# Minibinder variants against a bacterial Trp operon repressor family protein

The target is a bacterial protein of the Trp operon repressor family.

Target sequence: MQLNKLRKKEVDQLFEAVLTLETIEECYQFFDDLCTVGEIKSLAQRLEVARMLRKGYTYNQIEADTGASTATISRVKRCLHYGTDGYALALDRLEKRTEPEADNKKATSRK

Starting binder: GEEEIRAQLKDTIVYLAKLTGGNPSFKDEVFDLAVEIVEKYVKDSDEKQRLLDYVFELLDKYF

Every effect reported here rests on a model's assessment of a predicted interface, so structures and outcomes alike are computed rather than measured.

## The acidic residues of helix 2

The first variant, D28E in binder helix 2, outperforms the starting design in silico. Aspartate forms a salt bridge with target R78; the longer glutamate lies against R78 and also reaches target Y82. Binder D32 switches its salt bridge from target R75 to R78, so the benefit may involve both acids. This becomes the working design.

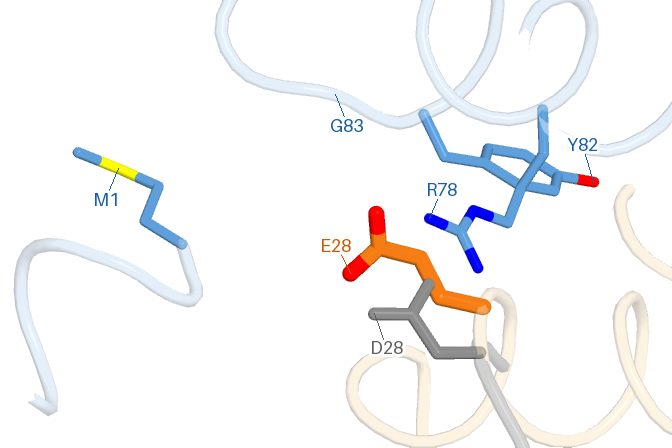
D28E near target R78 and Y82, with the old side chain gray, the new one orange and target residues blue. Only one of the repeated predictions is pictured each time, with dashes for its possible hydrogen bonds; a bond that most other predictions lack is treated as absent in the text.

Further along helix 2, E39F is predicted to be deleterious. The ring still rests on target T70 and A71, but cannot make the glutamate's hydrogen bonds to T70 and the A71 backbone, which probably explains the cost.

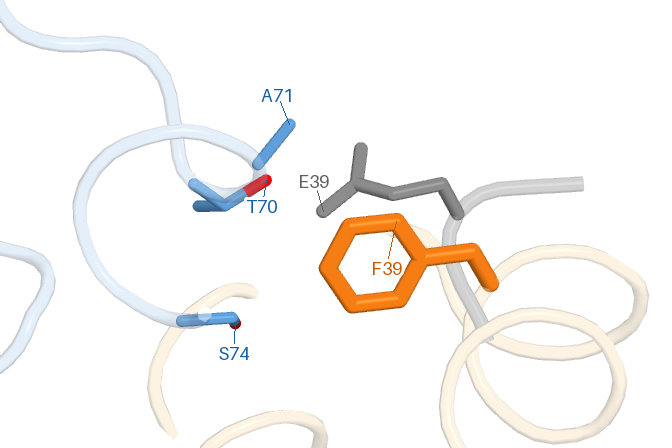
E39F beside target T70, A71 and S74.

## The face formed by helices 2 and 3

Combining S45R and F56D in helix 3 gives a variant that underperforms badly in silico. In the working design, S45 hydrogen-bonds to target E63, and F56 nestles among target K77, R78, H81 and Y82. The model cannot place the mutant reliably, so there are no new contacts to interpret, and either mutation could be responsible.

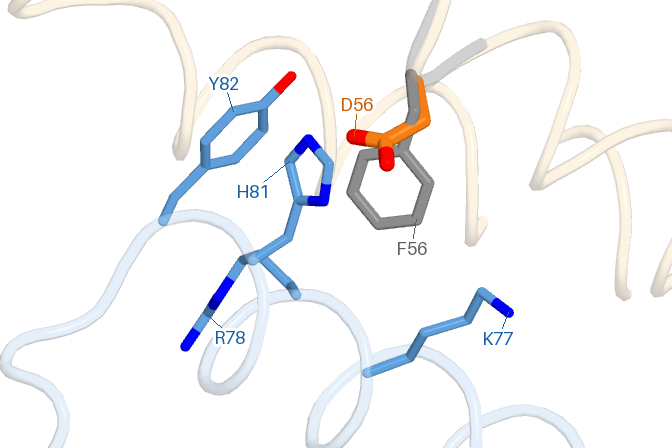
F56D, overlaid on the working design's pose, among target K77, R78, H81 and Y82.

The triple mutation E39D, D46E and L52E is predicted to be deleterious. The shorter D39 loses its hold on target T70 and A71. On helix 3, E46 keeps a hydrogen bond to target N60 but not the one to its backbone, while E52 gains hydrogen bonds to target Y59 and S74, which leucine only grazed. These gains apparently do not cover the losses.

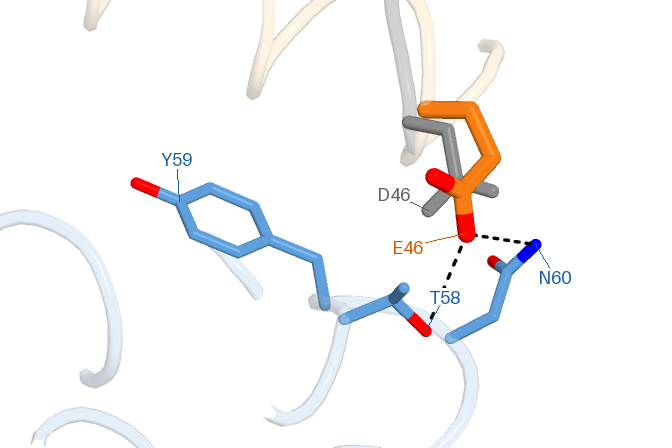
D46E beside target T58, Y59 and N60.

V35L with F56N underperforms by a wide margin in silico. Before mutation, V35 on helix 2 touches target A71 and S74; afterwards, the binder has no dependable predicted position. Losing the F56 ring is a plausible cause, though this pair alone cannot show it.

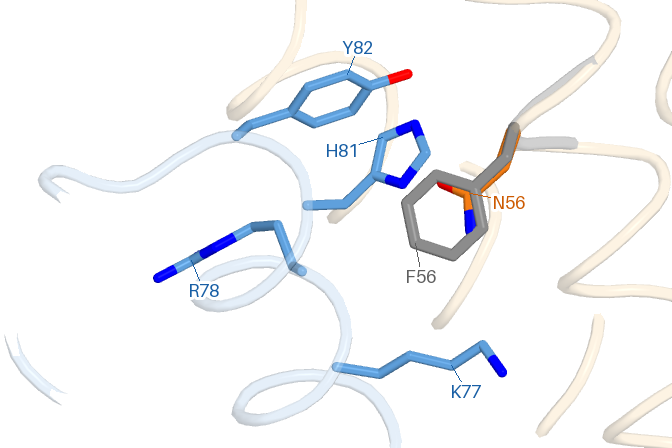
F56N, superimposed on the working design's pose, with target K77, R78, H81 and Y82.

Together, V35E and S45M are predicted to be strongly deleterious. Again the complex is too uncertain to read. A charge beside the methyl group of target A71 may be unwelcome, and methionine lacks the hydroxyl that serine offers target E63.

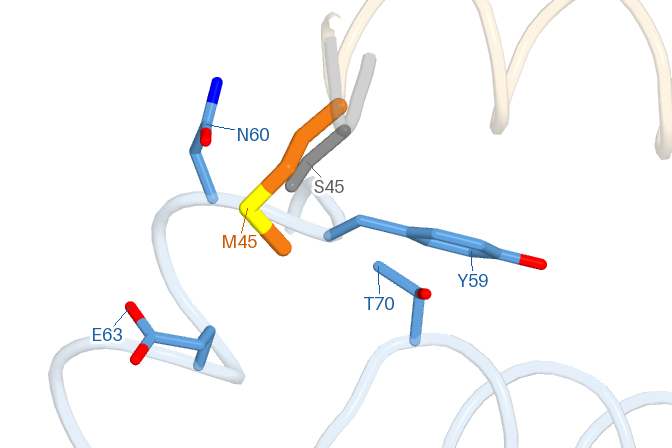
S45M near target Y59, N60, E63 and T70.

L59A, near the end of helix 3, underperforms in silico. Leucine leans on target Y82, which alanine scarcely reaches. Binder F31 picks up contact with that tyrosine as E28 loses it, but this seems a poor substitute for the leucine's hydrophobic surface.

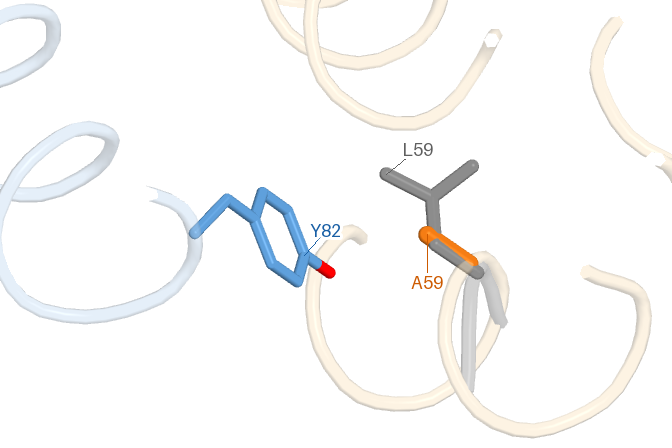
L59A opposite target Y82.

Pairing V35L with L52M is predicted to be beneficial. L35 keeps the valine's contacts with target A71 and S74 and extends to R75, while the flexible M52 settles against target S74. Better nonpolar filling along this target helix is the likely reason, although the two contributions cannot be separated. Since L35 is tolerated here, F56N looks the likelier culprit in the earlier pair. The working design now carries D28E, V35L and L52M.

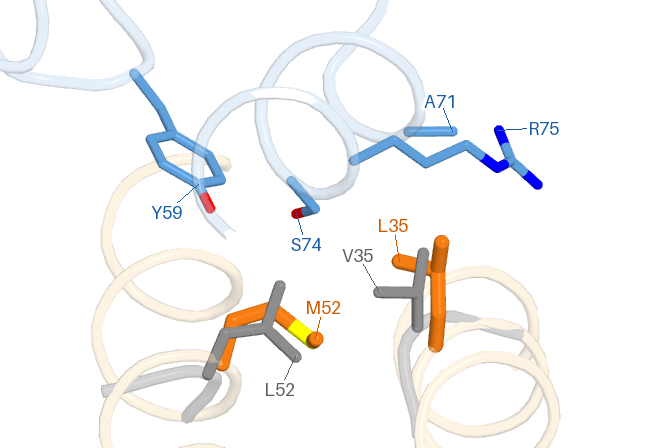
V35L and L52M facing target Y59, A71, S74 and R75.

## The patches around target T70 and Y82

The variant with E39M and K48Q markedly underperforms the new working design in silico. Both original side chains touch target T70 and hydrogen-bond to it. M39 retains only contact with target A71, and Q48 on helix 3 keeps the hydrogen bond without the packing. The threonine appears to prefer two long polar partners.

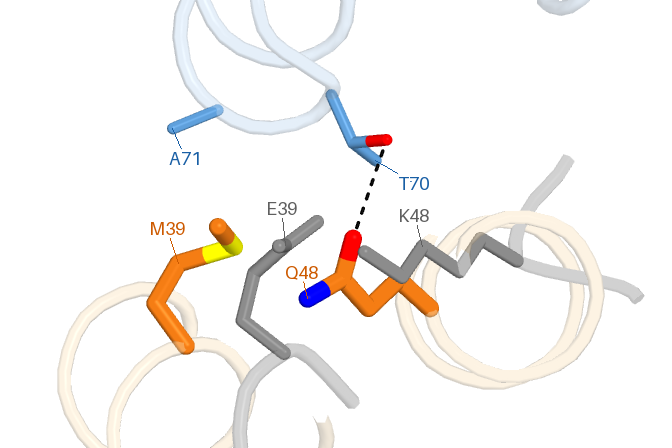
E39M and K48Q around target T70 and A71.

For L35F with F56D, the prediction is strongly deleterious. F35 touches the same target residues as leucine, and D56 forms a salt bridge with target K77 and hydrogen bonds with H81 and Y82. However, the broad packing of the F56 ring is gone, and binder F31 and M52 come away from target S74. Polar bonds seem unable to replace the ring, though extra bulk at position 35 may contribute.

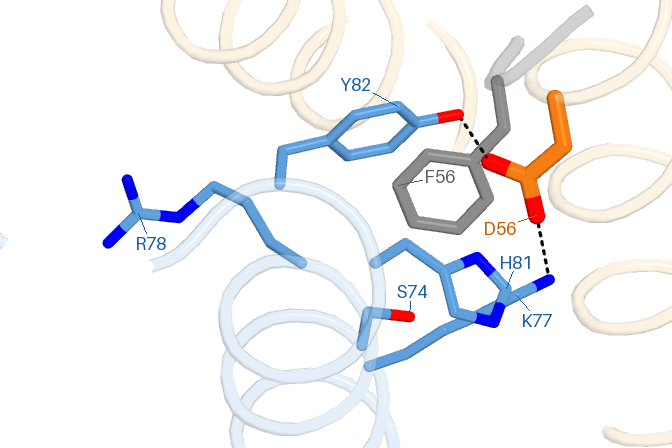
F56D among target K77, R78, H81 and Y82.

S45D alone underperforms in silico. The aspartate touches target N60, but replaces the serine's hydrogen bond to target E63 with a close approach of two negative charges. Both the missing bond and repulsion probably count against it.

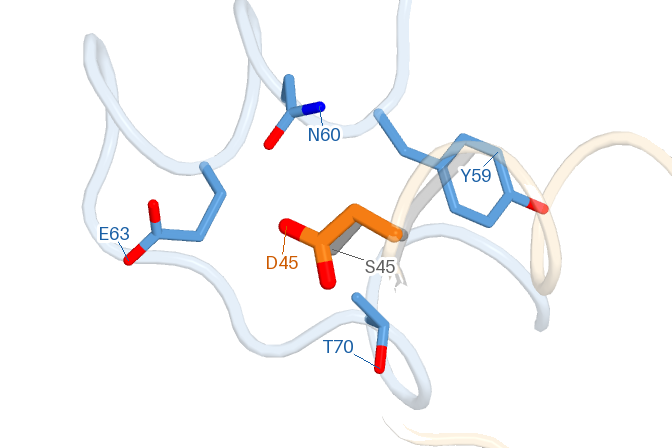
S45D next to target N60 and E63.

K48L, F56M and L59V are jointly predicted to be deleterious. L48 lies against target Y59 and T70 with no way to hydrogen-bond through its side chain, and binder E39 loses its bond to T70 as well. M56 keeps the ring's partners except target R78, while V59 still meets target Y82. The cost could arise at either patch.

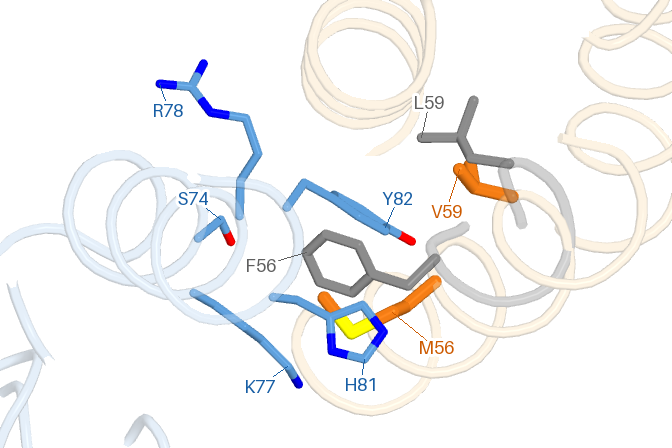
F56M and L59V with target K77, R78, H81 and Y82.

In silico, Q49F on helix 3 underperforms severely. Glutamine hydrogen-bonds to the backbone of target Y59; phenylalanine gives that up and spreads across target Y59, E63, T70 and I73. Binder E39 and K48 both lose their hydrogen bonds to T70, suggesting that the ring gains its surface by disrupting the polar network.

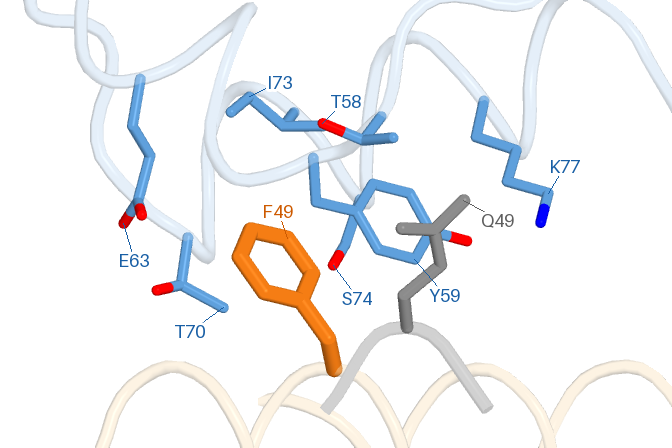
Q49F among target Y59, E63, T70 and I73.

E39H combined with Q49I is predicted to be highly deleterious. The original side chains hydrogen-bond to target T70 and the Y59 backbone, respectively, and the mutant yields no trustworthy arrangement of the two chains. Disturbing both anchors may be too much, since histidine differs in shape and charge and isoleucine has no polar group.

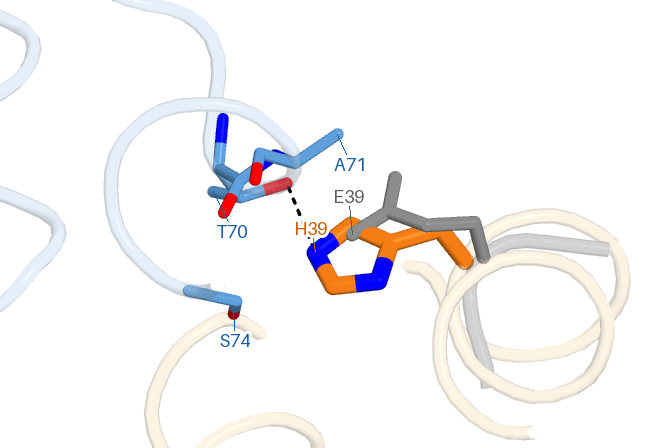
E39H near target T70, A71 and S74.

## Helix 2 and the turn into helix 3

The variant carrying E28D, Y41K and V42G outperforms the working design in silico. Position 28 returns to aspartate, keeping the salt bridge to target R78 that glutamate makes in the working design, but with less packing. Position 41 in helix 2 and position 42 in the loop make no lasting contact with the target before or after.

Elsewhere, binder K27 gains a backbone hydrogen bond to target Y82 as F56 and D60 lose their hydrogen bonds to it, and binder E39 bonds to the backbone of target A71. These exchanges do not clearly explain the result, though glycine might let the helices settle differently. All three mutations are carried forward.

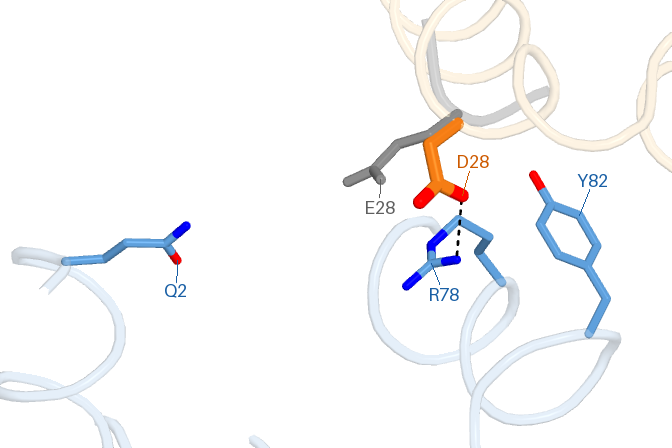
E28D beside target R78 and Y82.

On this background, S45E is predicted to be strongly deleterious. The hydrogen bond to target E63 disappears, and glutamate instead touches target N60 and bonds to T70. Binder E39 and K48 lose their own bonds to T70, as though the longer acid displaces them.

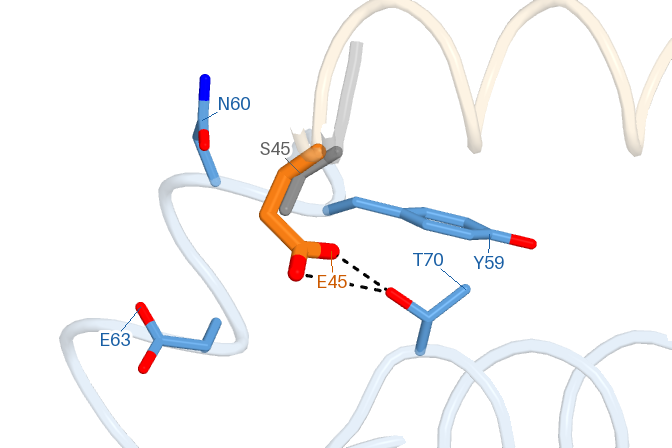
S45E among target Y59, N60, E63 and T70.

## The interface as a whole

The best design is the working design left by E28D, Y41K and V42G. It differs from the start by V35L, Y41K, V42G and L52M, greatly outperforms it in silico, and has a confidently predicted interface.

Final binder: GEEEIRAQLKDTIVYLAKLTGGNPSFKDEVFDLALEIVEKKGKDSDEKQRLMDYVFELLDKYF

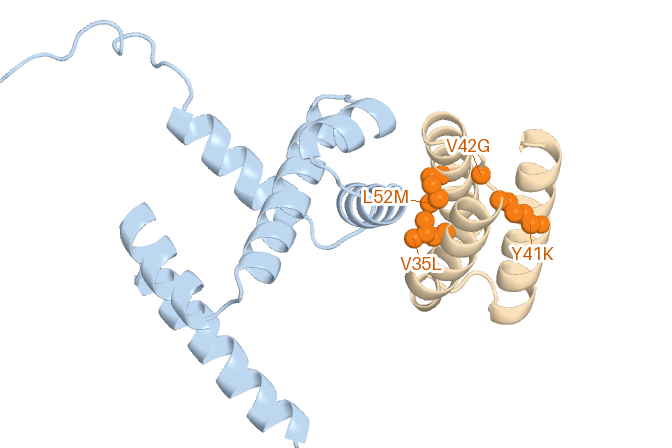
The final complex, with the target pale blue, the binder pale orange and side chains that differ from the start as orange spheres.

At one end of the site, the predictions favor a precise polar network: binder E39 and K48 bonding to target T70, Q49 to the backbone of target Y59, and a small, neutral S45 to target E63. In the middle, they favor nonpolar side chains, with binder F31, L35 and M52 covering target S74, R75 and R78 between them.

At the other end, they favor an aromatic F56 against target K77, R78, H81 and Y82, with leucine at binder position 59 also covering Y82. Binder D28 and D53 pair with target R78 and K77, and binder D60 bonds to target H81, although positions 31, 53 and 60 are never varied. K41 and G42 are supported only as part of a combination.

The predictions argue against acids at binder position 45, small polar residues at 56, alanine at 59, and hydrophobic replacements that sacrifice the hydrogen bonds around target T70, even when they touch more of the target.